The target was a putative phage-related DNA-binding protein from Burkholderiaceae: MLTIAPEVLPPAGLSRWAQLAPYLPVCKRTWMKLVEAGRAPQPQRLTQRTTVWRNEDIHAYLRSPASYRVEPTGVE

The starting design was a 77-residue minibinder: MNSKSKRELLEEQARELAEAFYSIVAEVAPDLLDEMLETSKKNREDHRKNPGEYGGNAEFFIFVHEAVIERIERERS

Predicted structure:
């Protein structure tokens, strides 16, 4: 239901936390807790030191965040 | 529905997103709601100071962060 204009965050591609942070009302610590709980998109490791999110996953998430679920890894 | 302005539609969408994030954080990490409030105040100011950096979306994200601030402060009054 919610639509985000794609020219700020491209509809496809990879984004690091610094690129996402202005659009999310949480700090990185809170965001990572949501990720661990399966309530936010799972990141990918691009390199040993680089964590990214797929832009298309972020757009899909932001359409309906409260209902967003992924299978948590090792959480229970 | 043609009677709603574009601004009113953006404000409605912003409130929906703010409520969703509030409910998620309140469920998953309620001890971090204070940080959420501070983050939203910072992001609101960032969008106000540098709207050109956010393309055409600065107004929408200002509405989102304002709605988050209002939602959290309402619980504390």
């Amino acid at each position: 239901m919610l639509t985000i204009a794609p020219e700020v965050l491209p509809p496809a591609g990879l984004s690091r936390w610094a690129q996402l942070a202005p659009y999310l009302p949480v700090c990185k610590r809170t965001w990572m807790k949501l990720v661990e709980a399966g309530r936010a998109p799972q990141p990918q490791r691009l390199t040993q030191r680089t964590t990214v999110w797929r832009n298309e996953d972020i757009h899909a998430y932001l359409r309906s965040p409260a209902s967003y679920r992924v299978e948590p890894t090792g959480v229970e | 529905m043609n009677s709603k302005s574009k601004r009113e539609l953006l404000e409605e969408q912003a409130r929906e997103l703010a409520e969703a994030f509030y409910s998620i954080v309140a469920e998953v990490a309620p001890d971090l709601l204070d940080e959420m409030l501070e983050t939203s105040k910072k992001n609101r100011e960032d969008h106000r100071k540098n709207p050109g950096e956010y393309g055409g979306n600065a107004e929408f994200f200002i509405f989102v962060h304002e709605a988050v601030i209002e939602r959290i402060e309402r619980e504390r009054s």

The binder's first helix lay against target Leu34, Tyr61, Leu62 and Pro65, with a salt bridge from binder Glu27 to target Arg39. Its second and third helices gathered around the target stretch from Ala21 to Cys27. All structures and binding effects described here were predicted from computer models, and none was measured. Each step made substitutions in the best design so far, called the parent.

## Step 1: positions 35, 47 and 54

The substitutions were glutamate 35 to arginine, histidine 47 to asparagine and tyrosine 54 to lysine. Glu35 had formed a salt bridge with target Arg29, while His47 and Tyr54 had met target Pro22 and Tyr23. Relative to the parent, predicted binding was about unchanged, and the parent was kept. Arg35 faced the like charge of target Arg29, and the other two positions largely disengaged. These contacts did not explain the tolerance.

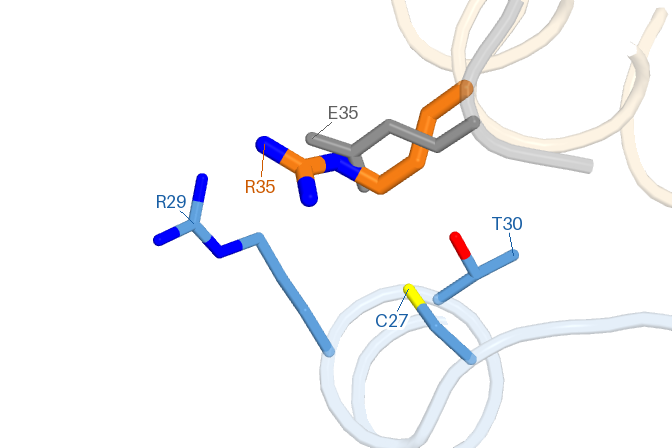
Glutamate 35 to arginine near target Cys27, Arg29 and Thr30, with the old side chain gray, the new one orange and target residues blue. Only one of the repeated predictions is pictured each time, with dashes for its possible hydrogen bonds; the text goes by what most predictions agree on, which may be fewer bonds.

## Step 2: positions 21 and 32

This step changed phenylalanine 21 to serine and leucine 32 to phenylalanine. Phe21 had nestled among target Pro25, Tyr61, Leu62 and Pro65, and Leu32 against target Thr30 and Lys33. As a result of the pair, predicted affinity decreased. Phe32 added target Arg29, but Ser21 reached only target Pro25, probably leaving a hydrophobic hollow unfilled.

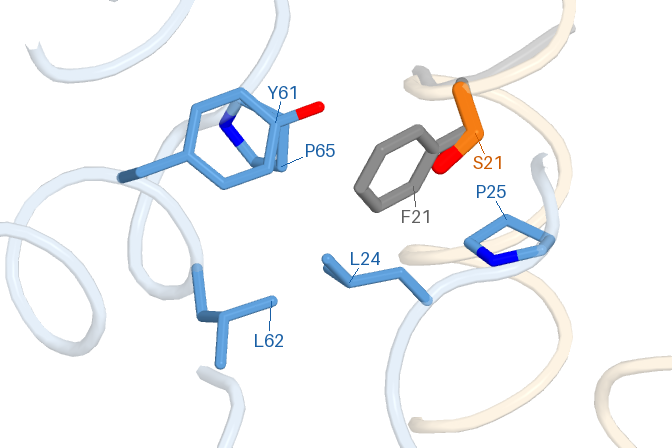
Phenylalanine 21 to serine, with target Pro25, Tyr61, Leu62 and Pro65.

## Step 3: positions 24 and 36

Next came isoleucine 24 to valine and methionine 36 to phenylalanine. Ile24 had touched target Leu34, Arg39, Pro65 and Ala66, and Met36 target Pro25 and Val26. The substitutions compromised modelled affinity. Val24 lost target Pro65, while Phe36 kept methionine's partners. Either lost packing or the stiffer ring could have been responsible.

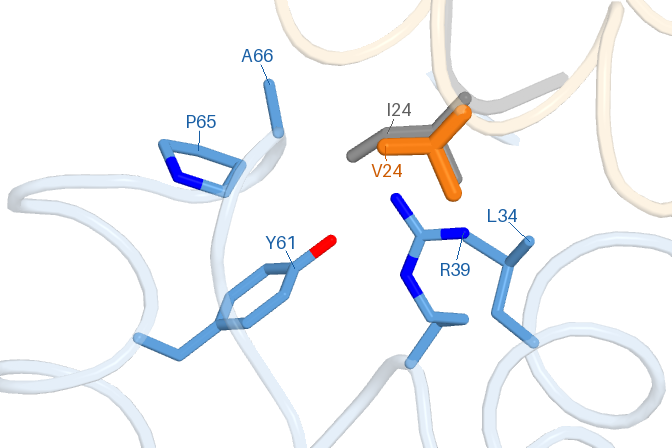
Isoleucine 24 to valine, with target Leu34, Arg39, Pro65 and Ala66.

## Step 4: positions 24 and 57

Isoleucine 24 to alanine, at the same site, accompanied asparagine 57 to arginine, in a loop where Asn57 had grazed target Val8. Relative to the parent, predicted binding improved, and this design became the parent. Arg57 hydrogen-bonded to the backbone of target Leu2 and Thr3 and rested on target Ala5. Ala24 made little contact, so the new hold on the target's N-terminus seemed the likelier cause, though it was not isolated.

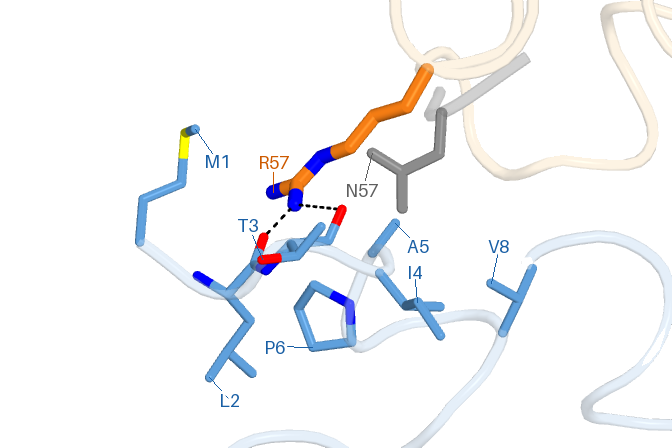
Asparagine 57 to arginine, with target Leu2, Thr3, Ala5 and Val8.

## Step 5: positions 25 and 61

The substitutions were valine 25 to threonine and phenylalanine 61 to leucine. Val25 had contacted target Thr30 and Leu34, and Phe61 target Thr3, Ile4 and Tyr23. As a result, computed affinity fell sharply. Thr25 kept only target Thr30 and Leu61 only target Tyr23, while binder Asn43 lost a hydrogen bond. Added polarity and a missing ring plausibly weakened both nonpolar patches.

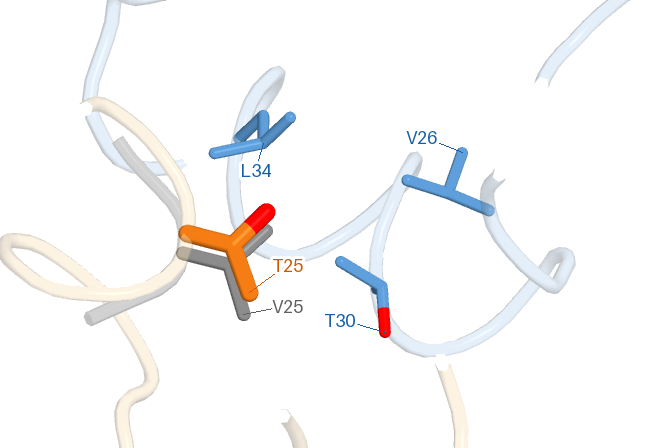
Valine 25 to threonine, with target Val26, Thr30 and Leu34.

## Step 6: positions 20, 32 and 65

This step changed alanine 20 to serine, leucine 32 to aspartate and histidine 65 to phenylalanine. On the target, Ala20 had touched Pro65 and Ala66; Leu32 had met Arg29, Thr30 and Lys33; and His65 had touched Pro25 and hydrogen-bonded to the Pro22 backbone. The trio boosted predicted affinity and was carried forward.

Ser20 hydrogen-bonded to the backbone of target Ala66. Asp32 made a hydrogen bond to target Thr30 and a salt bridge to target Lys33, and Phe65 spread across target Tyr23, Leu24 and Pro25. An acid beside a basic patch and a ring on a nonpolar one both made chemical sense, but neither could take sole credit.

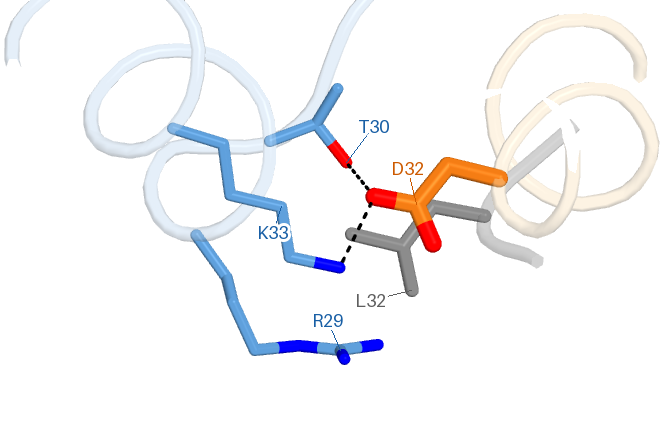
Leucine 32 to aspartate, with target Arg29, Thr30 and Lys33.

## Step 7: positions 21, 57 and 65

Phenylalanine 21 to tyrosine came with arginine 57 to aspartate and phenylalanine 65 to alanine. The old residues had held, respectively, the target's hollow around Leu62, its N-terminus and its Tyr23 to Pro25 stretch. Against the parent, predicted binding deteriorated greatly. Asp57 and Ala65 had no lasting partners, and Tyr21 lost target Leu24 and Leu62. Several anchors had probably weakened at once.

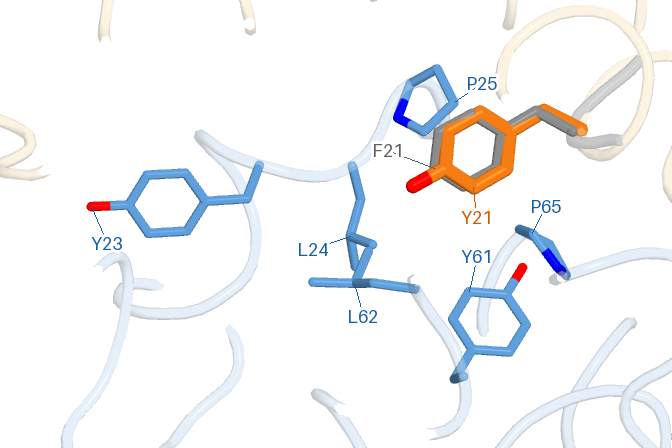
Phenylalanine 21 to tyrosine, with target Leu24, Pro25, Tyr61 and Leu62.

## Step 8: positions 20, 24 and 32

The substitutions were serine 20 to tyrosine, alanine 24 to phenylalanine and aspartate 32 to glutamine. Ser20 had bonded to target Ala66, Ala24 had brushed target Leu34 and Arg39, and Asp32 had paired with target Lys33. With these changes, expected affinity dropped steeply. Both rings found contacts, but binder Phe21 lost target Leu24, Leu62 and Pro65, suggesting that their bulk displaced it. Gln32 made hydrogen bonds but no salt bridge.

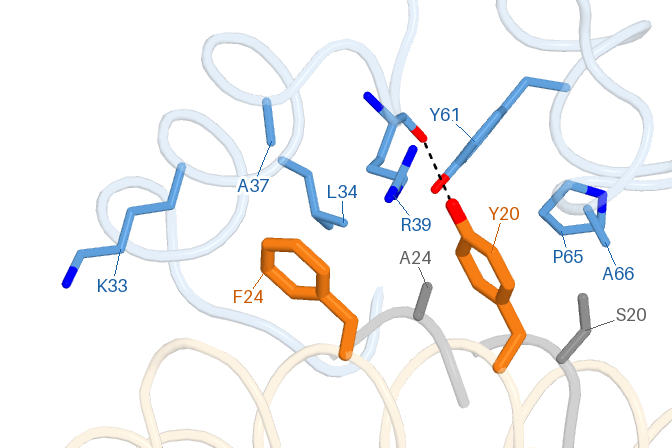
Serine 20 to tyrosine and alanine 24 to phenylalanine, with target Leu34, Arg39, Tyr61 and Pro65.

## Step 9: positions 56 and 65

Next came glycine 56 to phenylalanine and phenylalanine 65 to leucine. Gly56 had lacked a consistent partner, whereas Phe65 had covered target Tyr23 to Pro25. The pair compromised predicted affinity. Phe56 only skimmed target Glu7, Leu65 kept just target Pro25, and binder Arg57 lost its bond to target Leu2. Reduced coverage, or a loop strained without glycine, could have explained this.

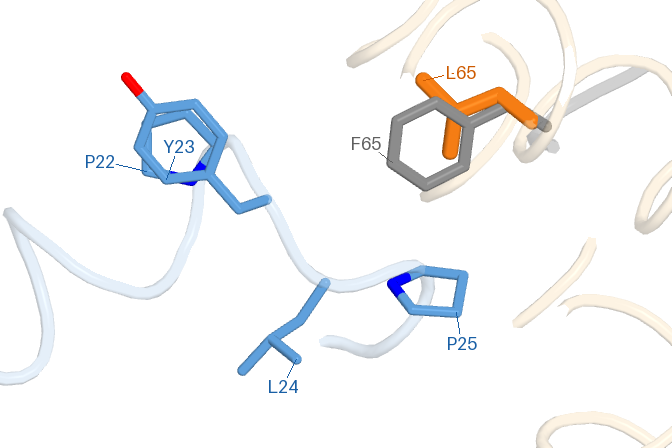
Phenylalanine 65 to leucine, with target Tyr23, Leu24 and Pro25.

## Step 10: positions 53, 57 and 65

This step changed glutamate 53 to aspartate, arginine 57 to isoleucine and phenylalanine 65 to glutamate. Glu53 had grazed target Val8 and Tyr23, Arg57 had held the target's N-terminus, and Phe65 had covered target Tyr23 to Pro25. Relative to the parent, modelled binding deteriorated. Ile57 scarcely reached target Ala5, and Glu65 retained only target Pro25. Isoleucine's side chain offered no hydrogen bonds, and a charge probably suited the nonpolar patch poorly.

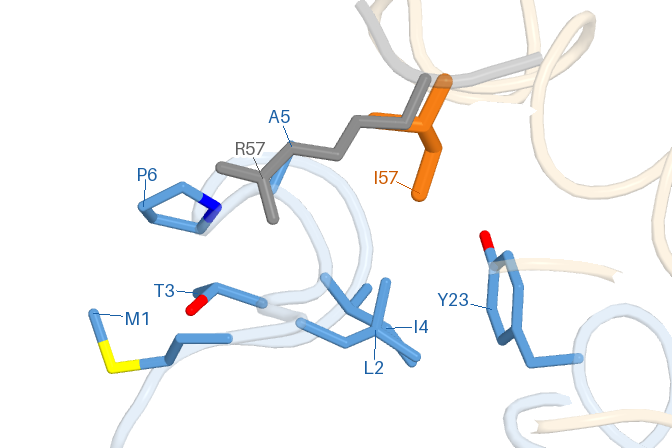
Arginine 57 to isoleucine, with target Leu2, Thr3 and Ala5.

## Step 11: positions 36 and 43

Methionine 36 to tyrosine accompanied asparagine 43 to tyrosine. Met36 had leaned on target Pro25, and Asn43 had hydrogen-bonded to the backbone of target Ala21 and Leu24. As a result of the pair, predicted affinity decreased greatly. The binder could not be placed reliably, so its new contacts were unknown. Two large rings may simply not have fitted.

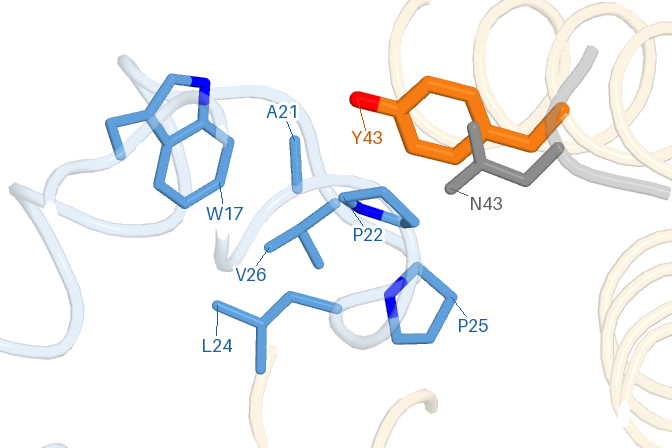
Asparagine 43 to tyrosine, with target Ala21, Pro22 and Leu24.

## Step 12: positions 35 and 57

The substitutions were glutamate 35 to glutamine and arginine 57 to phenylalanine. Glu35 had lightly touched target Cys27 and Thr30, and Arg57 had bonded to target Leu2 and Thr3. The changes weakened computed affinity. Gln35 rested on target Cys27, and Phe57 lay along target Pro6, Glu7 and Val8. That packing apparently did not replace arginine's hydrogen bonds.

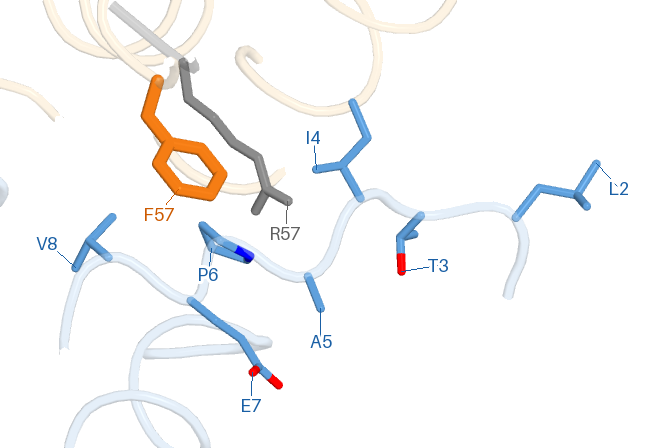
Arginine 57 to phenylalanine, with target Leu2 through Val8.

## Step 13: positions 20 and 57

Serine 20 to alanine came with arginine 57 to serine. Both old residues had bonded to target backbone, the first at Ala66 and the second at Leu2 and Thr3. Compared with the parent, predicted binding worsened. Ala20 offered packing alone, while Ser57 touched target Pro6 and bonded to the backbone of target Glu7, seemingly too little compensation. Binder Phe21 also lost target Leu62 and Pro65.

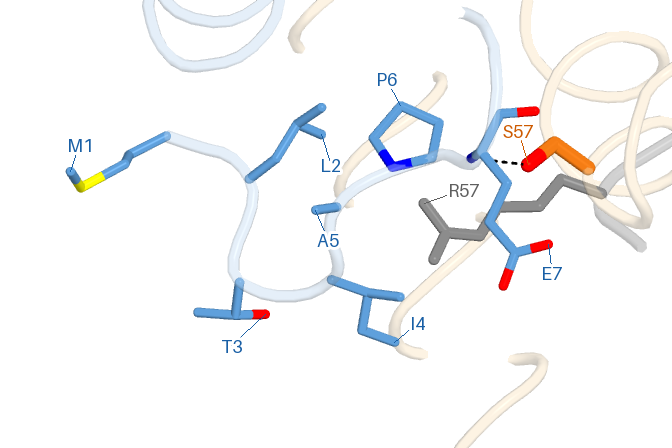
Arginine 57 to serine, with target Leu2, Thr3, Pro6 and Glu7.

## Step 14: positions 20 and 39

This step changed serine 20 to isoleucine and threonine 39 to valine. Ser20 had met target Pro65 and Ala66, and Thr39 target Pro25 and Val26. After these substitutions, predicted affinity roughly held, and the parent stayed. Ile20 touched target Pro65 and Arg69, while Val39, shaped much like threonine, kept the same partners. Serine's hydrogen bond therefore appeared replaceable.

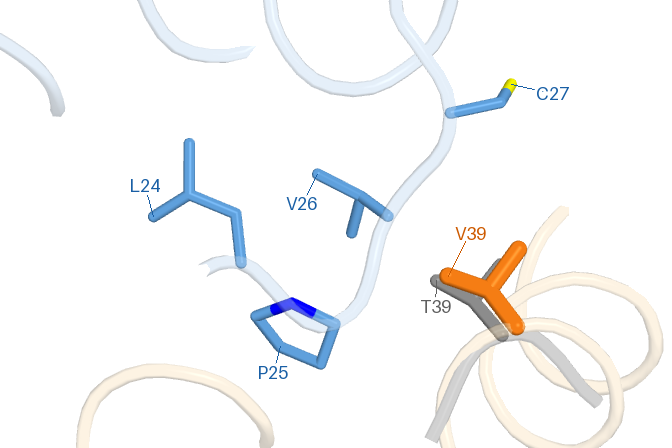
Threonine 39 to valine, with target Pro25 and Val26.

## Step 15: positions 24 and 77

Alanine 24 to valine accompanied serine 77 to glutamine. Ala24 had only brushed target Leu34, Arg39, Pro65 and Ala66, and Ser77 had made no lasting contact. The pair boosted modelled affinity, giving a new parent. Val24 settled against target Leu34, Arg39 and Pro65 while Gln77 stayed unengaged, so fuller packing was the likely reason. In step 3, valine had replaced a larger residue, in another parent and alongside a different substitution.

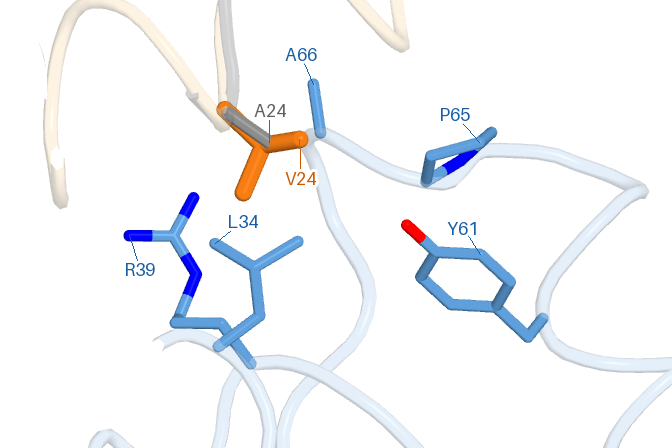
Alanine 24 to valine, with target Leu34, Arg39 and Pro65.

## Step 16: positions 17, 54 and 57

The substitutions were leucine 17 to isoleucine, tyrosine 54 to phenylalanine and arginine 57 to isoleucine. Leu17 had touched target Pro65, Tyr54 target Pro22 and Tyr23, and Arg57 the target's N-terminus. Relative to the parent, predicted binding deteriorated severely. Phe54 kept its partners, but Ile17 made only glancing contact and Ile57 shifted to target Val8 and Tyr23. Looser packing may have compounded the loss of arginine's hydrogen bonds.

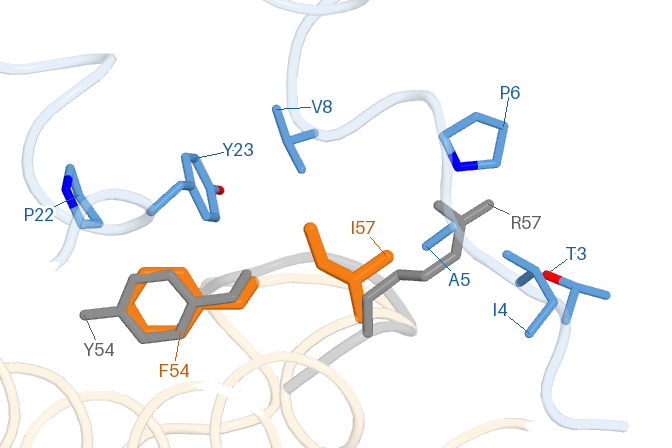
Arginine 57 to isoleucine and tyrosine 54 to phenylalanine, with target Val8, Pro22 and Tyr23.

## The resulting design

The best design came from step 15: MNSKSKRELLEEQARELAESFYSVVAEVAPDDLDEMLETSKKNREDHRKNPGEYGGRAEFFIFVFEAVIERIERERQ

It differed from the start by Ser20, Val24, Asp32, Arg57, Phe65 and Gln77. Its interface was modelled with confidence, and its predicted binding was far better.

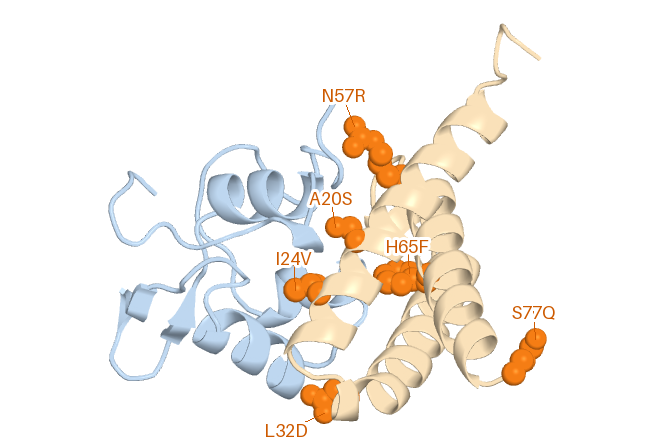
The final complex, with the target pale blue, the binder pale orange and side chains that differ from the start as orange spheres.

The predictions favored a binder with an aromatic core: Phe21 between target Pro25 and Leu62, Phe65 across target Tyr23 to Pro25, and Phe61 against target Thr3, Ile4 and Tyr23. Beside it, they favored modest nonpolar side chains such as valine at binder positions 24 and 25. The preferred polar contacts were Arg57 on the target's N-terminal backbone, Asp32 beside target Lys33, and Asn43 on the backbone of target Ala21 and Leu24.

Because substitutions always came in groups, each assignment remained an inference. With that caution, the predictions argued against replacing Arg57 or the core phenylalanines, and against crowding large rings into binder positions 20 and 24 together, or 36 and 43.